The target was 4a-hydroxytetrahydrobiopterin dehydratase from Bacterioplanes sanyensis.

Target sequence: MSDKLSDDAIQAALSTLPQWQQQMLQGVAALQKDFRFNDFASAMAFAQQVAKLADEHDHHPQLTITYGHVEVLWWSHDVNGISQRDVRLAELCEGL

Starting binder sequence: DLADLKRYRLELRPLRRVGPGVWEPKPDPAIITVYTLMSMDAVAASFADAYRAAGWVEVPAQSDDPNSRELALDGERRRRITWRPEPRDN

The predicted pose of the binder on its target:
Amino acid sequence: MSDKLSDDAIQAALSTLPQWQQQMLQGVAALQKDFRFNDFASAMAFAQQVAKLADEHDHHPQLTITYGHVEVLWWSHDVNGISQRDVRLAELCEGL
Amino acid sequence: DLADLKRYRLELRPLRRVGPGVWEPKPDPAIITVYTLMSMDAVAASFADAYRAAGWVEVPAQSDDPNSRELALDGERRRRITWRPEPRDN
């Protein structure tokens, strides 16, 4: 179980994750990226791939799908913030 | 036309086996919000289709929720898809 990352550790992780940012969700920090696609079908397919990745790692995201976009949020409810597991899943999303 | 999109909430929930033929839902699903012109049932079917394309087989849901479907793989993994409309904030 990864510990909650400090603000400095989050910024260090973000320096290696292009276009990811920290977003506050009701006072809880999350890693956020908006992935862009040409149409809704491609966005849906990507979101389904993220969901399968999450299942494989037993760590589940919050996703928002709209026309041409998938917003991915990674955060850890057990530490009420961002942990190294969130950073790892964000990195793996880049490979999809 | 984007103002005409409907908003749906889906949960993709792993189940764990607790006995022969007995499964219980795990507490931490993937939470998916979808803004779309598709019907709610079509969105749910798209996710079920993705599981089937990955080799999962649909099985009868062990849930009273009429908006649920379940899929199984290799006799050891089971997932429940649930969905509902989620009114937009405007």

All structures and outcomes described here were computed predictions, not measurements.

The first candidate carried Y35->F, and its predicted effect on binding was neutral. Either ring at this position in the binder's third strand lay against target T64 and T66 while the backbone hydrogen-bonded to I65, suggesting that the tyrosine hydroxyl added little. The starting design remained the reference, the best design so far.

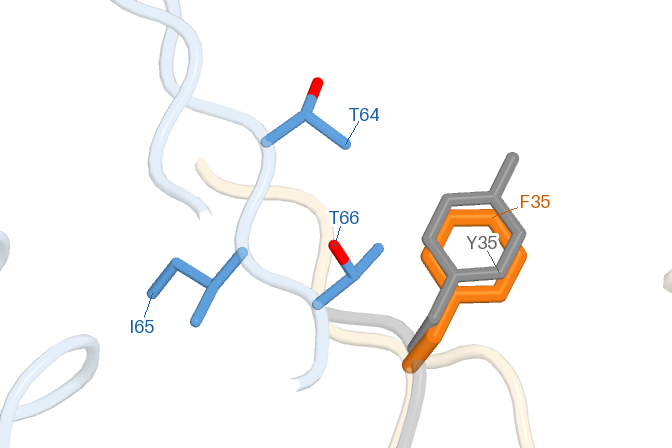
Y35->F beside target T64, I65 and T66, with the old side chain gray, the new one orange and target residues blue. The close-ups each come from a single predicted structure, whose polar contacts are dashed; the text follows the consensus of the predictions, so the two can differ.

Under F47->E, the predicted affinity stayed about level. In the binder's helix, phenylalanine had rested on target M44 and Q48; glutamate still touched M44 and hydrogen-bonded to Q48. Elsewhere, contacts shifted, and binder K26 lost its salt bridge to target D58. Gains may have offset losses, and the replacement was not kept.

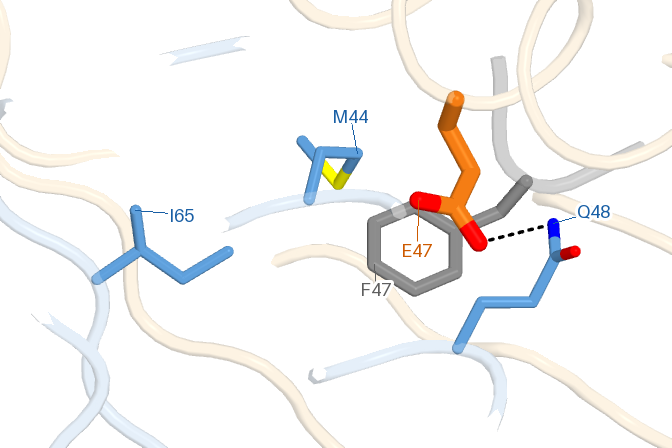
F47->E beside target M44, Q48 and I65.

A72->S together with P85->A appeared to help binding in the prediction. Neither position, in the binder's fourth and fifth strands, touched the target steadily before or after, and binder D28 lost a backbone hydrogen bond to target H60. The contacts therefore did not explain the gain. This candidate became the reference.

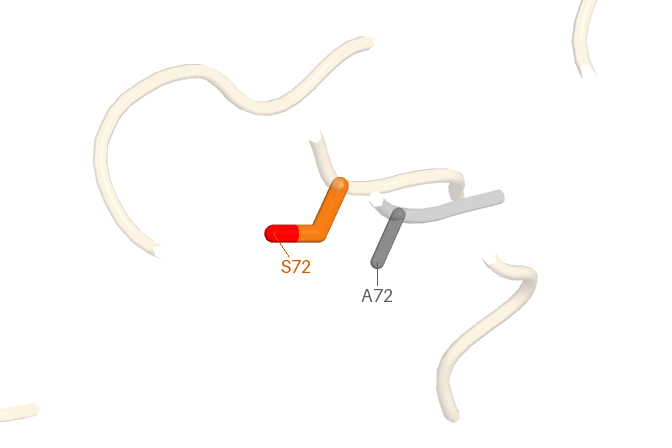
A72->S, with no target residue close enough to be drawn.

With D41->E, F47->W and A61->S, the direction of predicted binding was upward. Binder positions 41, in the helix, and 61, in a loop, made no steady target contact in either form. The larger tryptophan kept the contacts with target M44 and Q48 and also reached A47 and A51. Fuller coverage of this helical face was a plausible cause, although the replacement was not tested alone. All three were carried forward.

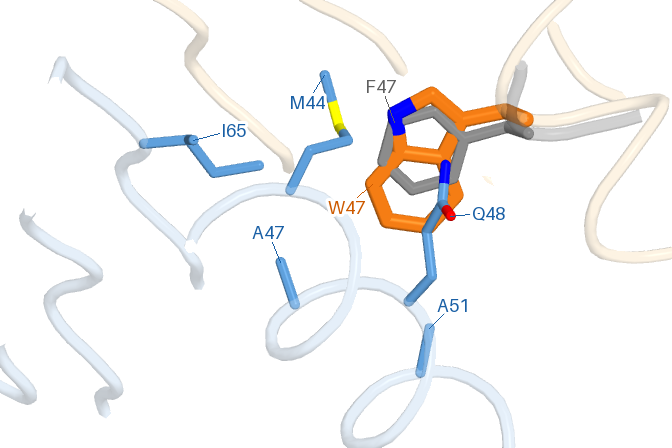
F47->W beside target M44, A47, Q48, A51 and I65.

In the R79->T variant, modelled recognition of the target improved over the reference. Arginine in the binder's fifth strand had formed a salt bridge with target D55, whereas threonine made no steady contact. Binder Y51 now leaned on D55, binder A54 met target K52, and binder D28 regained its bond to H60. Removing the long side chain may have let the binder's helix settle closer. This candidate became the reference.

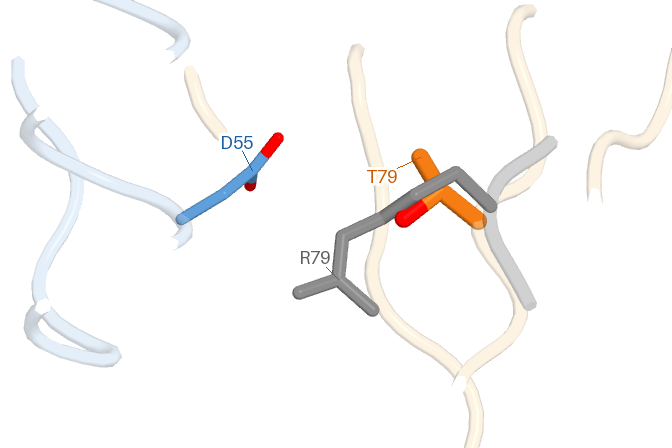
R79->T beside target D55.

The combination of L5->F, P14->S and D28->E was unfavorable for predicted binding. Binder loop residue 5 went from grazing target T66 to lying against Y67. In the first strand, proline had rested on target H60, whereas serine only brushed D55, D58 and H60. At loop position 28, glutamate exchanged the hydrogen bonds with H60 for contact with target H77. Looser cover of H60 may have mattered, but no replacement was isolated, and none was kept.

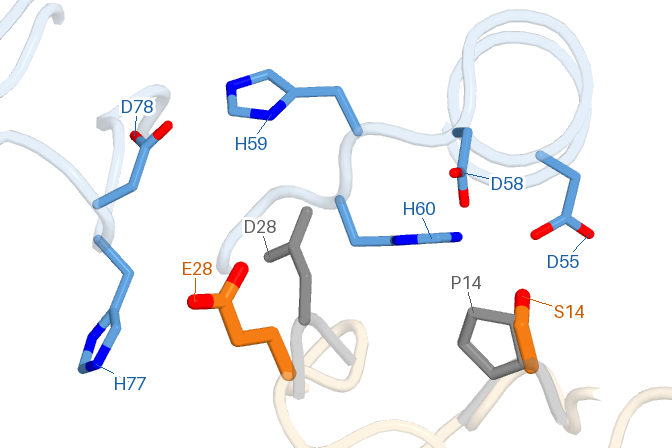
D28->E and P14->S near target D55, D58, H60 and H77.

The computed effect of L5->M, Y35->P and A50->G on binding was strongly negative. Methionine lost the faint touch on target T66, and glycine, a poor helix former, lost the contact with target Q48. Proline lay against I65 and T66 but, lacking an amide hydrogen, no longer paired with the I65 backbone. Binder I32 also left I65, and binder T36 and M38 left target F40. A disrupted strand pairing was the likeliest reading, though unproven, and the reference stood.

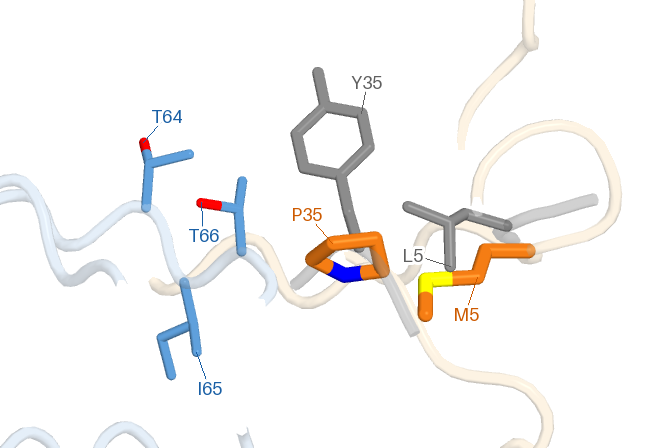
Y35->P and L5->M beside target T64, I65 and T66.

Under D28->R, the modelled affinity was essentially unmoved. Aspartate in this binder loop had hydrogen-bonded with target H60, while arginine lay against H77 instead. Tolerance of a reversed charge suggested that those bonds were dispensable or readily compensated. The reference was unchanged.

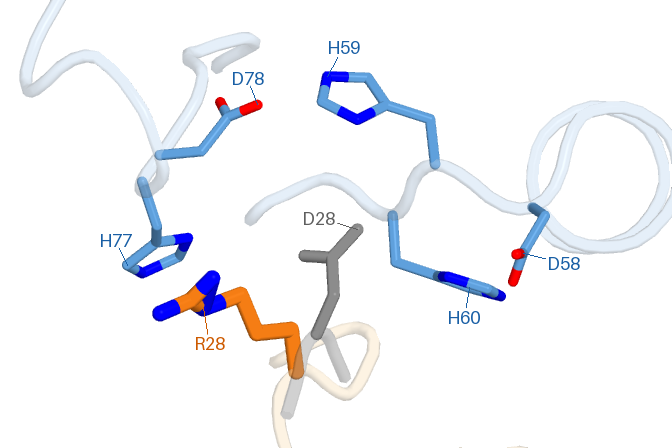
D28->R near target D58, H60 and H77.

Taken together, D28->N, Y35->L and W47->F seemed not to matter for predicted binding. Asparagine likewise traded target H60 for H77. Leucine touched T66 in place of T64 and preserved the backbone bond to I65, which proline had broken. Phenylalanine retained target M44 and Q48 but not A47 or A51, casting doubt on tryptophan as the sole source of the earlier gain. None was adopted.

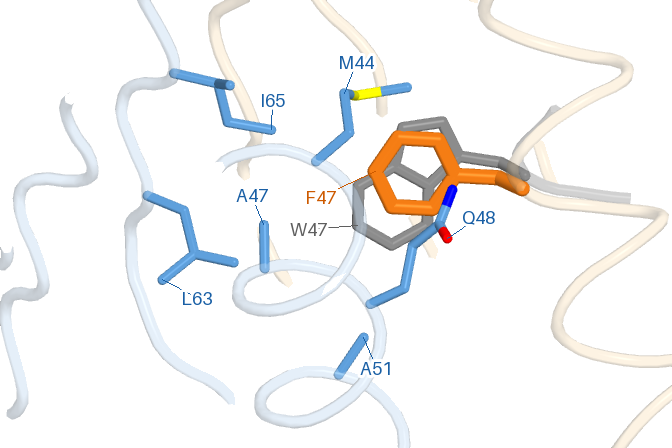
W47->F beside target M44, A47, Q48 and A51.

For D28->F with R77->L, the prediction showed no clear shift in either direction. Phenylalanine gave up the bonds to target H60 and rested on H77. Leucine in the binder's fifth strand could not reproduce the arginine's hydrogen bond to the backbone of target D55, but binder W56 came into contact with that residue, perhaps compensating. The reference was retained.

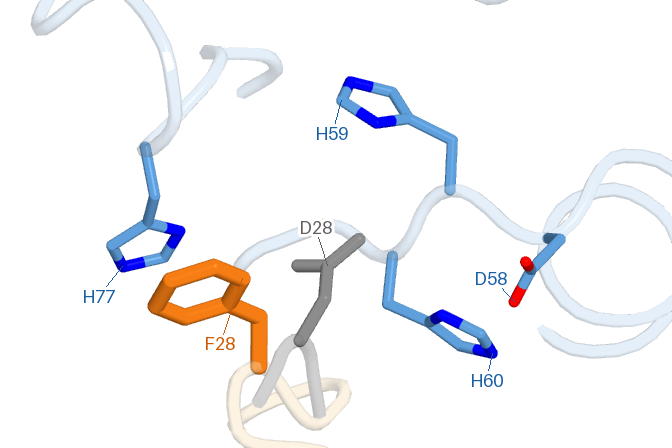
D28->F near target D58, H60 and H77.

In the variant with D28->H, Y35->F and W47->F, predicted recognition was about equal to that of the reference. Histidine also moved from target H60 to H77. F35 kept its backbone bond and covered target T64 and T66, while F47 lost A47 and A51 but touched I65 alongside M44 and Q48. Both aromatic positions apparently accepted a plain phenyl ring. The candidate was set aside.

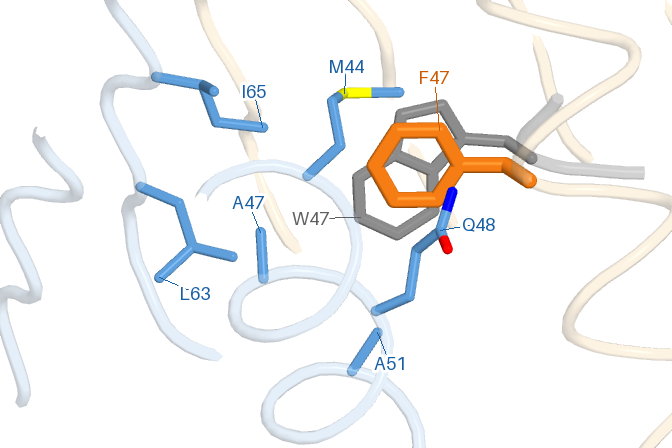
W47->F beside target M44, A47, Q48, A51 and I65.

K26->P was predicted to be unfavorable for binding. Lysine in this binder loop had formed a salt bridge with target D58; proline made no steady contact, and binder D28 lost a backbone bond to H60. Since D28 had proved replaceable, the missing charge or a stiffened loop was the more likely cause. The bridge had disappeared without net cost under F47->E, so proline itself may have contributed. Lysine was retained.

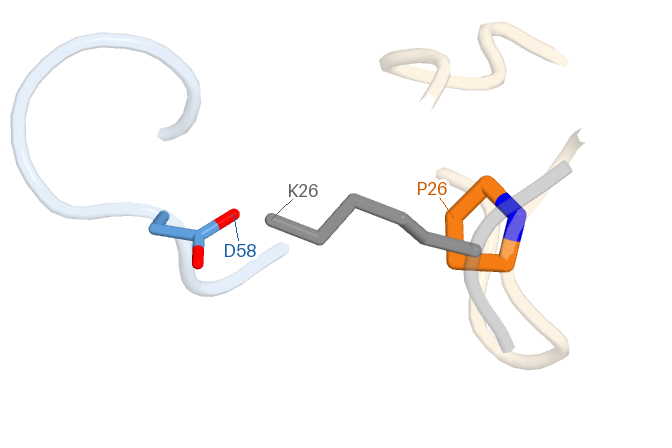
K26->P beside target D58.

The predicted effect of A30->Y with W47->V on binding was sharply negative. Alanine in the binder's third strand had sat against target H60; tyrosine also reached target A51 and A54 and hydrogen-bonded to D55. Valine touched only M44. The binder shifted, gaining contacts that included a backbone bond from its Y35 to target Y67, but its P14 and D28 lost contacts with H60 and its K26 left D58. The bulky tyrosine may have displaced it, or the short, branched valine may have supported the helix poorly. Neither was kept.

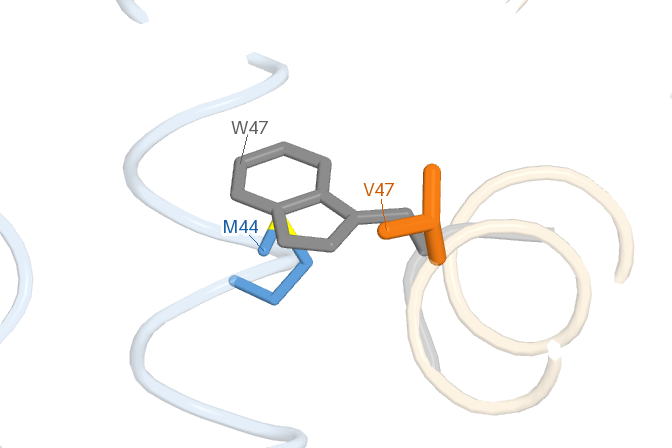
W47->V beside target M44, with the old binder laid onto the new pose.

Under T33->D, V34->F and T36->S, all in the binder's third strand, the computed affinity fell steeply. Aspartate kept the backbone bonds to target L63 and I65 and the contact with T64, and serine still touched F40. Phenylalanine retained I65 but lost the valine's contact with F40, and binder Y51 no longer lay against target D55. Poor fit of the ring, or the removal of three strand-favoring, beta-branched residues, could have been responsible. The reference stood.

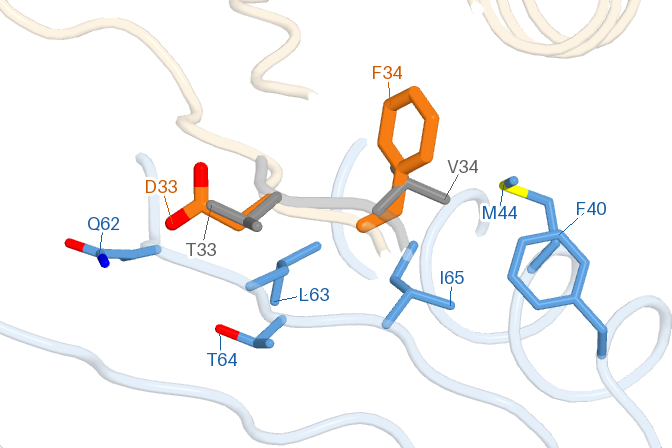
T33->D and V34->F near target F40, L63, T64 and I65.

I32->Q with Y35->F appeared, in the model, to hurt binding severely. F35 kept its backbone bond and touched target T64 and T66, as it had when neutral alone, which pointed to position 32. Glutamine still lay against target L63 and I65, but presumably at the cost of placing a polar amide among hydrophobic side chains. Binder Y51 and A54 also lost their packing against target D55 and K52. The pair was discarded.

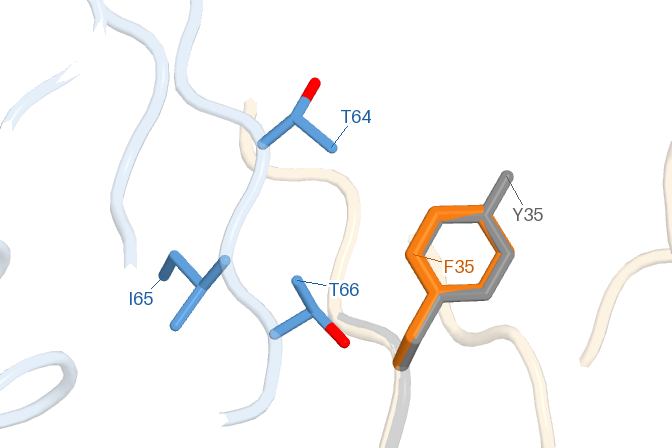
Y35->F beside target T64, I65 and T66.

With K26->P, I31->R and R77->N, predicted binding went steeply downward. Proline again removed the salt bridge to target D58, and binder D28 lost a bond to H60. Arginine in the third strand kept the backbone pairing with target L63 but not P61, and asparagine lost the bond to target D55. The fall exceeded that for K26->P alone, and R77 had been replaceable in another candidate, so fraying of the strand at position 31 was a plausible added cause. None was retained.

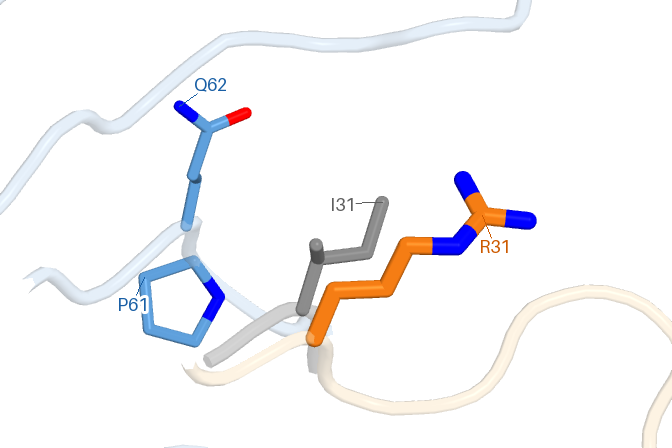
I31->R beside target P61 and Q62.

The best design overall was thus the R79->T candidate, which also carried D41->E, F47->W, A61->S, A72->S and P85->A. It was predicted to bind far better than the starting design, with a confidently modelled interface.

Final binder sequence: DLADLKRYRLELRPLRRVGPGVWEPKPDPAIITVYTLMSMEAVAASWADAYRAAGWVEVPSQSDDPNSRELSLDGERRTRITWRAEPRDN

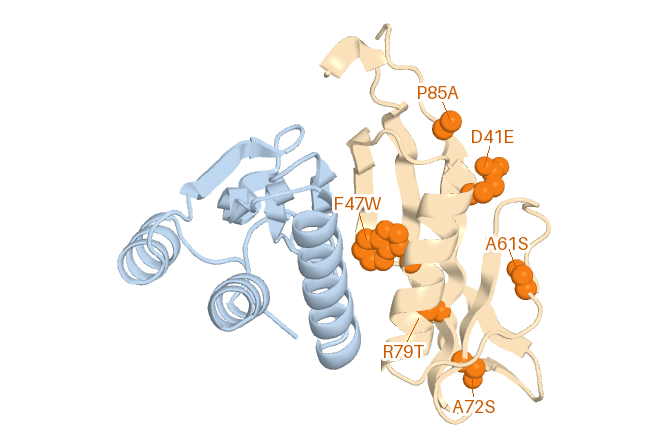
The final complex, with the target pale blue, the binder pale orange and side chains differing from the start as orange spheres.

The predictions favored, above all, an unbroken binder strand at positions 31 to 35, paired with the target backbone at P61, L63 and I65. It was best served by beta-branched residues: isoleucine at 31, hydrophobic I32 and V34 against target L63, I65 and F40, and threonine at 33. Position 35 accepted tyrosine, phenylalanine or leucine. Around this strand, the preferred designs had a small A30 and P14 against target H60, K26 opposite target D58, and an aromatic residue at 47 over target M44 and Q48, although glutamate was tolerated there. A short threonine at 79 was preferred to arginine despite the lost salt bridge, and position 28 was permissive.

The predictions argued against proline at 26 and, less certainly because they came in combinations, against proline, polar or charged substitutes within the pairing strand, bulky rings at 30 or 34, glycine at 50 and valine at 47.